# Substitutions in a nanobody designed against a DUF2188 protein

The starting design was a 126-residue nanobody that laid its CDR3 loop along a strand of the target, a DUF2188 domain-containing protein from Mycoplasmatota. All structures and binding effects were computed rather than measured, and may be mistaken.

Target sequence: MAEKEKVLEVKDKEAKELAAVWHVSQHPDGWKVIRQGGVKAIKTFDTQKEAIEYAKQLAKNNEGRYLIHSQKGKIRAGQSFKDK

Starting nanobody: EVQLVESGGGVVQPGGSLRLSCAASGFTISTYNMYWYRQAAGIERELIASIYSDGGTDYVDSVKGRFTISRDNSENTMYLQMNSLRAEDTGLYYCAKDLKPEDGGIFYLEPEYLVWGQGTLVTVSS

Co-folded model of the target and the binder:
């Protein structure tokens, strides 16, 4: 609980200098979301659907993109949100 | 008419360099995601590098640090600079474009969702 909130605080500081791009990939105990250029996952989830929805909101709110990785690490799909 | 024409392939020794070009016509490359794929004999096409409409880039691990994707919007051309080439880089290299710019910005990387060039052959031989 507190560990997840501390991870989000660190990510917020880094967000000022990082691209608005998030990656959804498999984690040993579920699925993770990590910002491109970041070192650690900003949040992990039990299901891919939850991770995708979280990354989608981050990308949407920042007019960026998120990318979905397969179990083998290949980017399979994504969504870009442009200022429109 | 949309066209993608790759060039710059050839035979090169291990450790060498090549620069591939993908000349685009019928659309403006800066408004689409663009990709490089490669295909070795007996293997399905593999995504190796992406350049997104926002200018961001991604690479598969096997080419990170050796390959650089870029574009020149004034020439409507995408490039792949390949350095430190290895035998396993041998294959047919294709440039690709998103088939549809969908509302909401969703994109898929399966071959049926892309527009393809004809490919340019790269051979790295010892």
């Amino acid at each position: 609980m507190a560990e997840k909130e501390k991870v989000l605080e660190v990510k917020d500081k880094e967000a000022k200098e990082l691209a608005a791009v998030w990656h959804v990939s498999q984690h040993p105990d579920g699925w993770k979301v990590i910002r491109q250029g970041g070192v650690k996952a900003i949040k992990t989830f039990d299901t891919q659907k939850e991770a995708i929805e979280y990354a989608k909101q981050l990308a949407k709110n920042n007019e960026g993109r998120y990318l979905i990785h397969s179990q083998k690490g290949k980017i399979r799909a994504g969504q870009s949100f442009k200022d429109k | 008419e949309v066209q993608l024409v790759e060039s710059g392939g050839g035979v090169v020794q291990p450790g060498g360099s090549l620069r591939l070009s993908c000349a685009a016509s019928g659309f403006t490359i800066s408004t689409y995601n663009m990709y490089w794929y490669r295909q070795a004999a007996g293997i399905e096409r593999e995504l190796i590098a992406s350049i997104y409409s926002d200018g961001g880039t991604d690479y598969v691990d096997s080419v990170k640090g050796r390959f650089t994707i870029s574009r020149d919007n004034s020439e409507n051309t995408m490039y792949l600079q390949m350095n430190s080439l290895r035998a396993e880089d041998t294959g047919l290299y294709y440039c690709a474009k998103d088939l549809k710019p969908e509302d909401g910005g969703i994109f898929y990387l399966e071959p049926e969702y892309l527009v393809w060039g004809q490919g340019t052959l790269v051979t790295v031989s010892s």

Numbering is sequential along each chain, not by an antibody scheme, and residues belong to the nanobody unless marked as the target's. In CDR3, Gly105, Phe107 and Leu109 formed backbone hydrogen bonds with target Ser80, Gly78 and Arg76, respectively, and Glu110 made a salt bridge with target Arg76. From CDR2, Tyr52 rested against target Arg65 while Asp54 paired with its charge.

## 1. Position 107

Tyrosine in place of Phe107 was predicted to be harmful. The phenyl ring had lain against target Leu67, Ala77, Gly78 and Gln79, whereas the mutant could not be placed reliably. The added hydroxyl may have been hard to accommodate in this sequence.

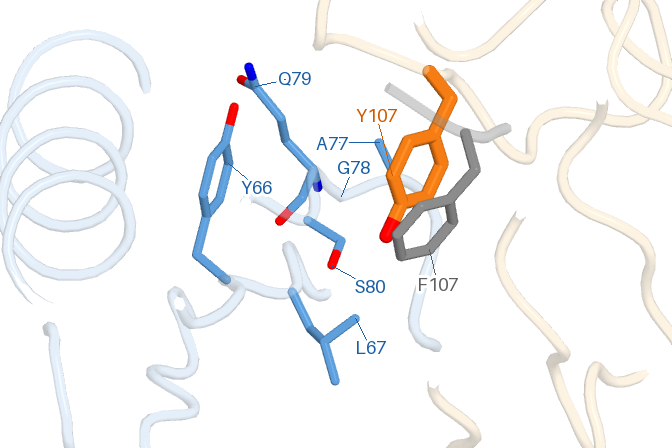
Tyrosine (orange) in place of Phe107 (gray), with target Leu67 and Ala77 to Ser80 (blue). These views use one predicted model apiece and draw its polar contacts as dashes; the discussion ignores those that don't recur across predictions.

## 2. Position 109

Glycine in place of Leu109 was predicted to be very harmful. Leucine had contacted target Ile75 and Arg76, and no dependable binding mode emerged without it. Losing this nonpolar side chain probably left the backbone pairing unsupported.

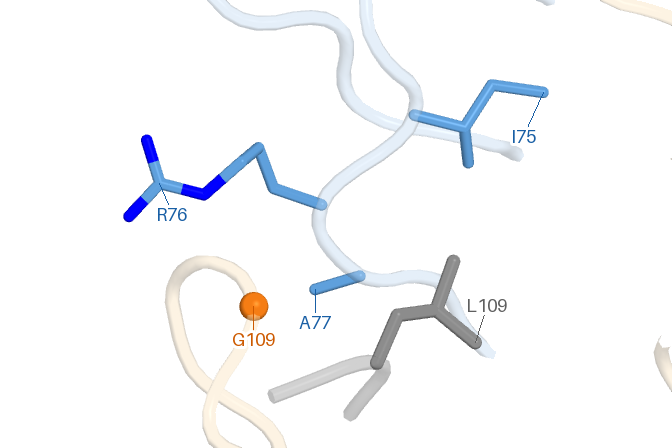
Glycine in place of Leu109, overlaid on the parent's pose, with target Ile75, Arg76 and Ala77.

## 3. Position 102

Aspartate in place of Glu102 was predicted to be helpful, and this mutant became the parent sequence. Neither residue touched the target consistently. The salt bridges of Asp54 and Glu110 and the backbone bond of Gly105 disappeared, so the contacts did not explain the gain.

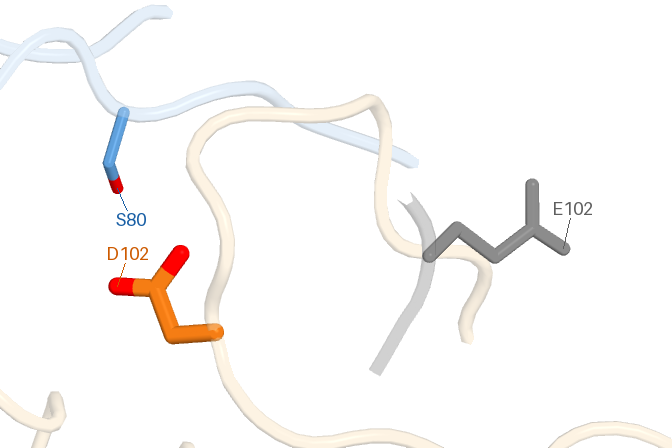
Aspartate in place of Glu102, with the earlier binder overlaid on the new pose and target Ser80 drawn.

## 4. Position 106

With phenylalanine in place of Ile106, the predicted effect was harmful. The ring kept isoleucine's contact with target Gln79 and also reached target Ile68 and Gly78. Why this broader contact fared worse was unclear.

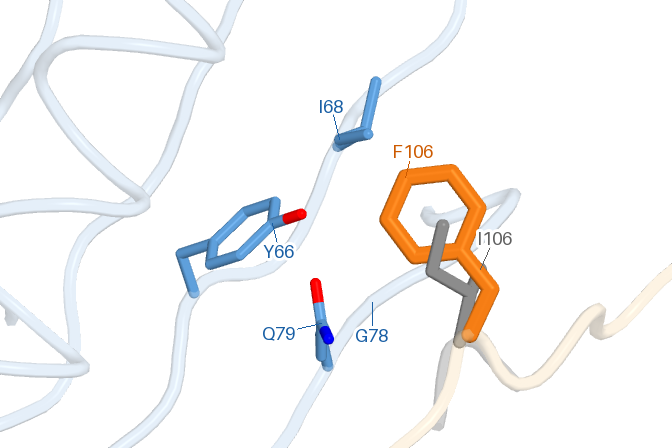
Phenylalanine in place of Ile106, with target Tyr66, Ile68, Gly78 and Gln79.

## 5. Position 107

Threonine in place of Phe107 was predicted to be strongly harmful. Packing against target Leu67, Gly78 and Gln79 gave way to an uncertain placement. A small polar side chain probably could not cover the surface that an aromatic ring did.

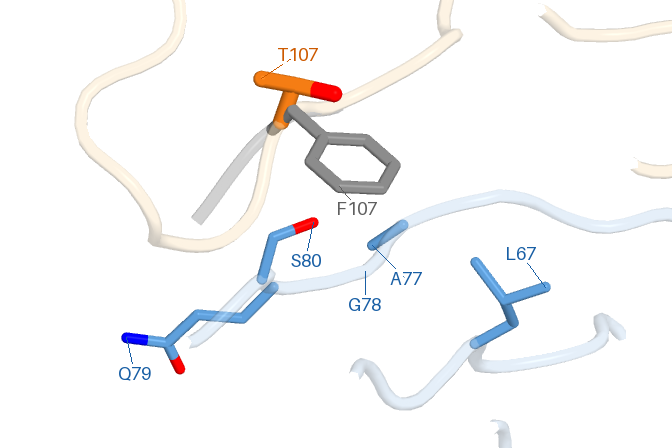
Threonine in place of Phe107, overlaid on the parent's pose, with target Leu67 and Ala77 to Ser80.

## 6. Position 52

Lysine in place of Tyr52 was very harmful in the prediction. Tyrosine had leaned on target Arg65, and the mutant found no convincing fit. An aromatic face can pack favorably against arginine, whereas lysine presumably lost that packing and added charge repulsion.

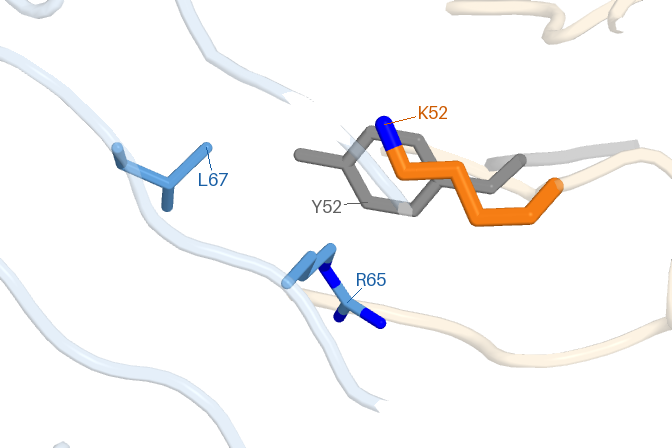
Lysine in place of Tyr52, with target Arg65 and Leu67.

## 7. Positions 107 and 111

Tyrosine in place of Phe107, together with glutamate in place of Pro111, was predicted to be harmful. Tyr107 kept the backbone pairing, lost contact with target Leu67 and hydrogen-bonded to target Ser80. Position 111 had no stable contact before or after. Arg45 gained a backbone hydrogen bond to target Lys74 and Glu110 met target Arg76, leaving the decline without a clear cause.

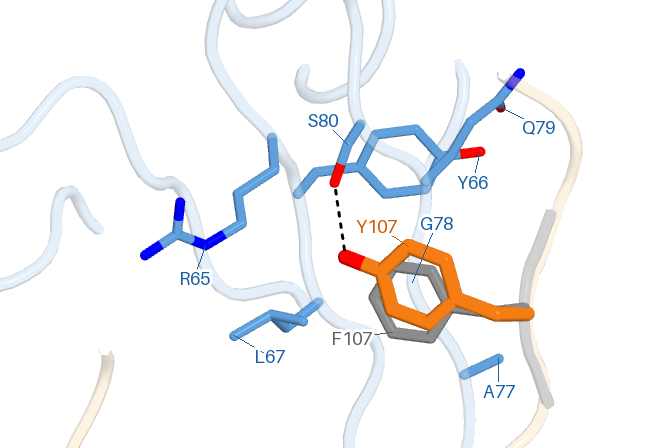
Tyrosine in place of Phe107, with target Leu67 and Ala77 to Ser80.

## 8. Positions 58 and 109

A mutant with alanine in place of Asp58 and aspartate in place of Leu109 was predicted to be very harmful. Its position on the target was unresolved. In the parent sequence, Asp58 had hydrogen-bonded to target Gln36 and formed a salt bridge with target Arg65. Losing those bonds, putting a charge beside nonpolar target Ile75, or both could have been responsible.

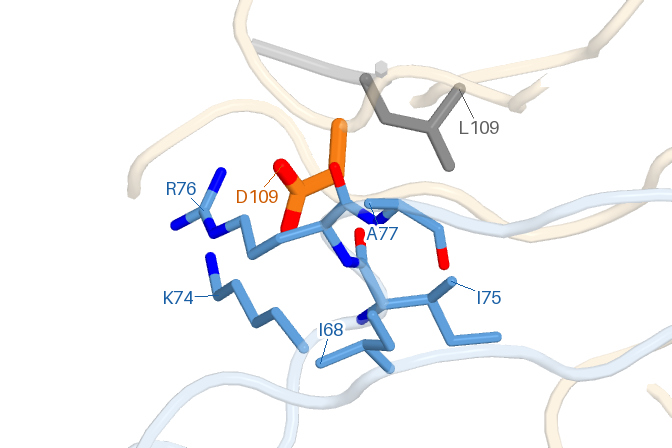
Aspartate in place of Leu109, overlaid on the parent's pose, with target Lys74 to Ala77.

## 9. Position 104

Glutamine in place of Gly104 was predicted to be harmful. The backbone hydrogen bond to target Gln79 persisted, and Asp54 and Gly105 regained their original bonds. These contacts did not account for the result, though the loop may have benefited from glycine's flexibility.

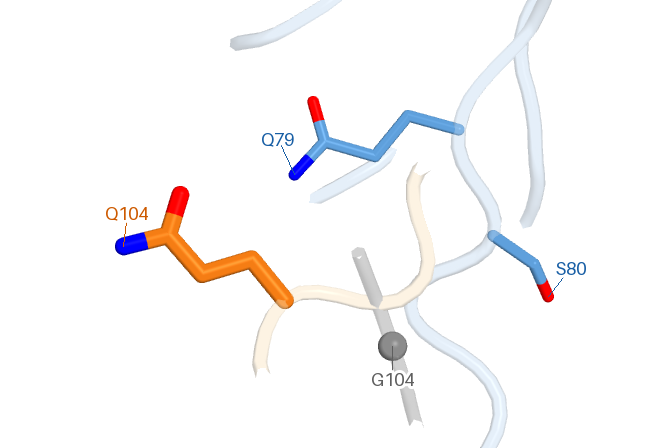
Glutamine in place of Gly104, with target Gln79 and Ser80.

## 10. Positions 52 and 107

Combining glycine in place of Tyr52 with glutamate in place of Phe107 was predicted to be severely harmful. The rings that had met target Arg65 and target Leu67, Gly78 and Gln79 were gone, and no reliable complex emerged. Either loss may have sufficed, given the earlier single substitutions.

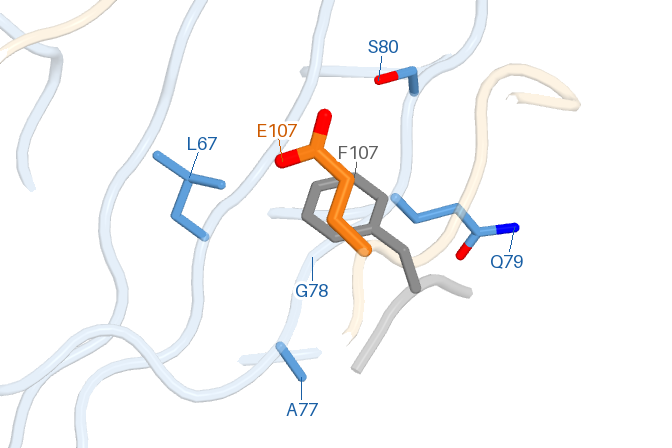
Glutamate in place of Phe107, overlaid on the parent's pose, with target Leu67 and Ala77 to Ser80.

## 11. Position 58

Serine in place of Asp58 was predicted to be harmless but no improvement, and was not carried forward. The bonds to target Gln36 and Arg65 were lost, and serine only grazed target Gln36 and Ile75. Asp54 recovered its salt bridge with target Arg65 and Tyr52 reached target Leu67, which may have compensated.

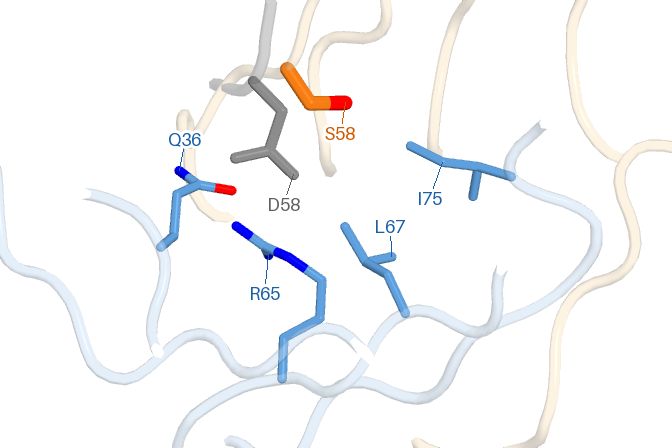
Serine in place of Asp58, with target Gln36, Arg65, Leu67 and Ile75.

## 12. Positions 52 and 56

Leucine in place of both Tyr52 and Gly56 was predicted to be very harmful. Tyr52 had packed against target Arg65 and Gly56 had brushed it, but the mutant had no trustworthy placement. Loss of the ring and crowding at position 56 were both plausible causes.

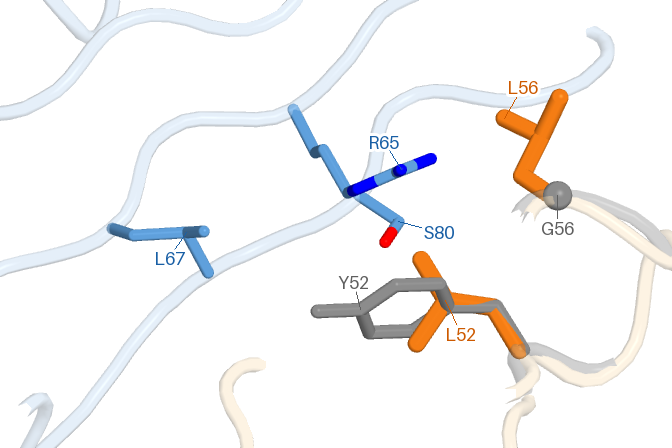
Leucine in place of Tyr52 and Gly56, overlaid on the parent's pose, with target Arg65, Leu67 and Ser80.

## 13. Positions 108 and 109

With aspartate in place of Tyr108 and arginine in place of Leu109, the predicted effect was strongly harmful. The original pair had covered target Ile75, Arg76 and Ala77, and the mutant's binding mode was uncertain. Charged groups probably suited this packing poorly, and target Arg76 may have repelled the new arginine.

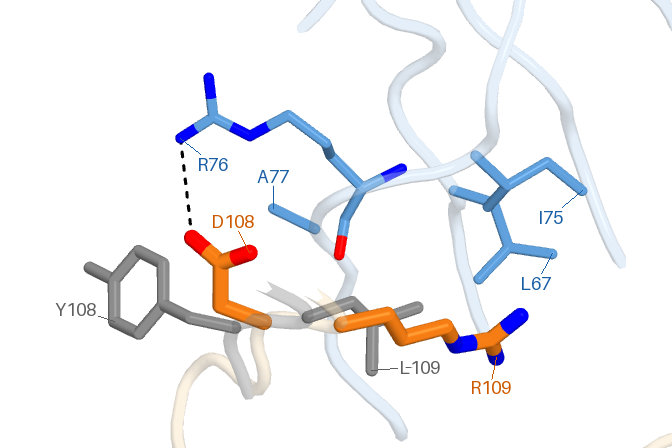
Aspartate in place of Tyr108 and arginine in place of Leu109, with target Ile75 to Ala77.

## 14. Positions 98 and 107

Asparagine in place of Asp98, together with tyrosine in place of Phe107, was predicted to be helpful, and both entered the parent sequence. Tyr107 kept the backbone bond to target Gly78 and traded contact with target Leu67 for packing and a hydrogen bond with target Ser80. Leu109 also reached target Ala77, while neither residue at position 98 engaged the target steadily. Because Tyr107 had appeared in two poorer mutants, its value probably depended on the surrounding sequence, but neither substitution could be credited alone.

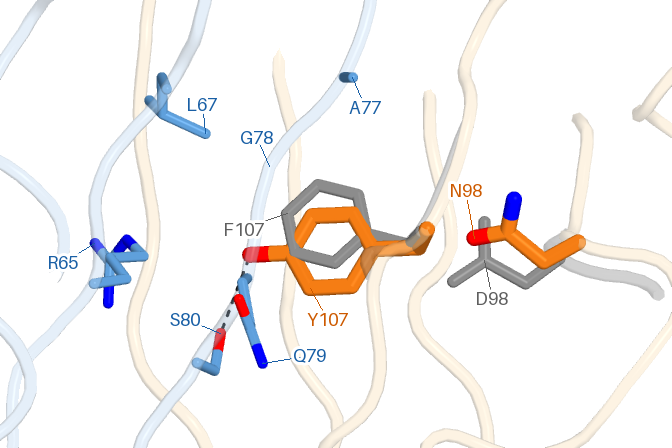
Asparagine in place of Asp98 and tyrosine in place of Phe107, with target Leu67 and Ala77 to Ser80.

## 15. Positions 57 and 105

A mutant with isoleucine in place of Thr57 and asparagine in place of Gly105 was predicted to be helpful and became the parent sequence. Position 57 kept its backbone hydrogen bond to target Arg65, and position 105 still only skimmed target Gly78 and Gln79. The unchanged contacts offered no explanation.

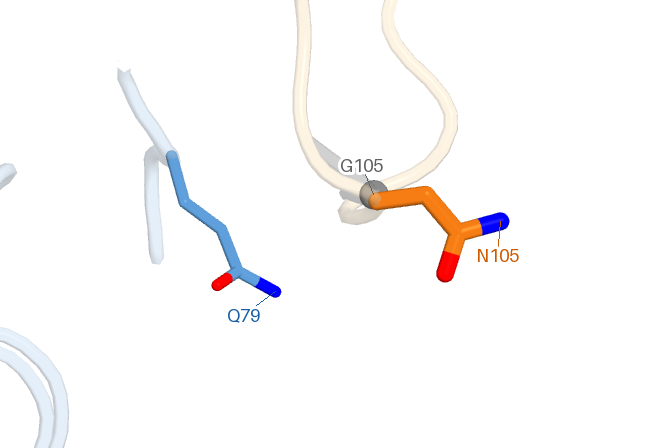
Asparagine in place of Gly105, with target Gln79.

## 16. Position 108

Aspartate in place of Tyr108 was predicted to be very harmful. The ring had rested on target Ala77, and the mutant could not be positioned with confidence. A short, charged side chain was probably a poor partner for alanine's methyl group.

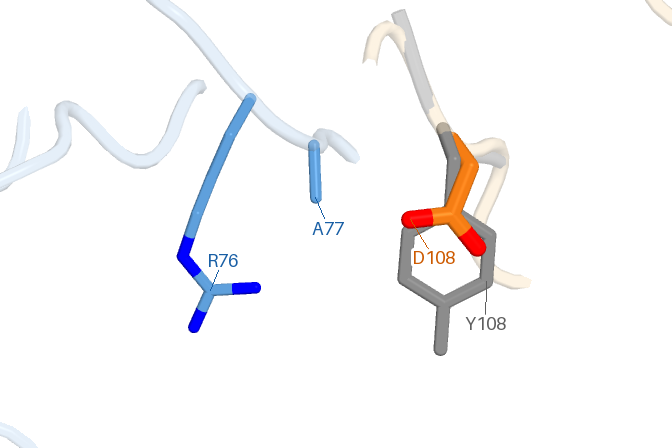
Aspartate in place of Tyr108, with target Arg76 and Ala77.

## 17. Positions 52 and 54

Phenylalanine in place of Tyr52, with serine in place of Asp54, was predicted to be strongly harmful. The two positions still contacted target Arg65 and Lys82, respectively, so packing did not explain the drop. The missing hydroxyl or the loss of negative charge near these basic residues may have mattered.

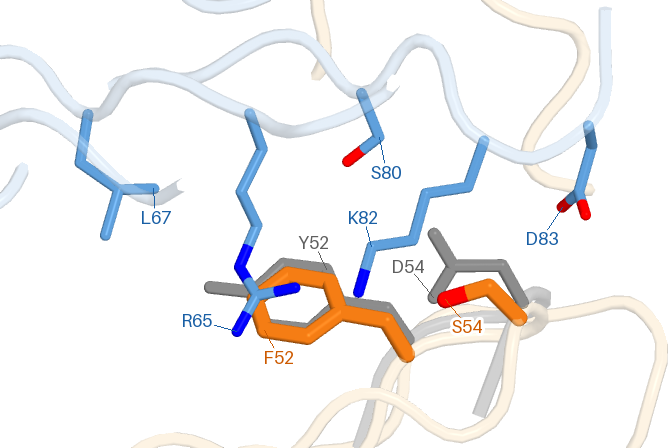
Phenylalanine in place of Tyr52 and serine in place of Asp54, with target Arg65 and Lys82.

## The final design and the target's preferences

Mutant 15 was the best design, predicted to be far better than the start, with moderate confidence in its modelled interface. It carried the substituted residues Ile57, Asn98, Asp102, Asn105 and Tyr107.

Final nanobody: EVQLVESGGGVVQPGGSLRLSCAASGFTISTYNMYWYRQAAGIERELIASIYSDGGIDYVDSVKGRFTISRDNSENTMYLQMNSLRAEDTGLYYCAKNLKPDDGNIYYLEPEYLVWGQGTLVTVSS

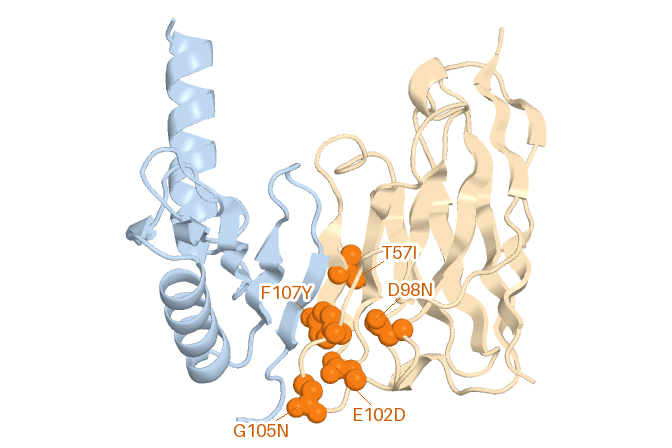
The final complex, with the target pale blue, the nanobody pale orange and side chains that differ from the start as orange spheres.

The predictions favored a CDR3 whose backbone paired with target Gly78 and Arg76 through positions 107 and 109. They favored an aromatic ring at 107, with tyrosine preferred only alongside Asn98, as well as tyrosine at 108 over target Ala77. Nonpolar Leu109 covered target Ile75, joined by framework Leu47. In CDR2, they favored keeping Tyr52 against target Arg65 with an acidic residue nearby, although position 58 tolerated serine.

The changes to avoid were small or charged replacements at positions 52 and 107 to 109 and, less severely, glutamine at 104 or phenylalanine at 106. Extra contacts alone did not signal better predicted binding, and every gain included a substitution with little or no side-chain contact with the target.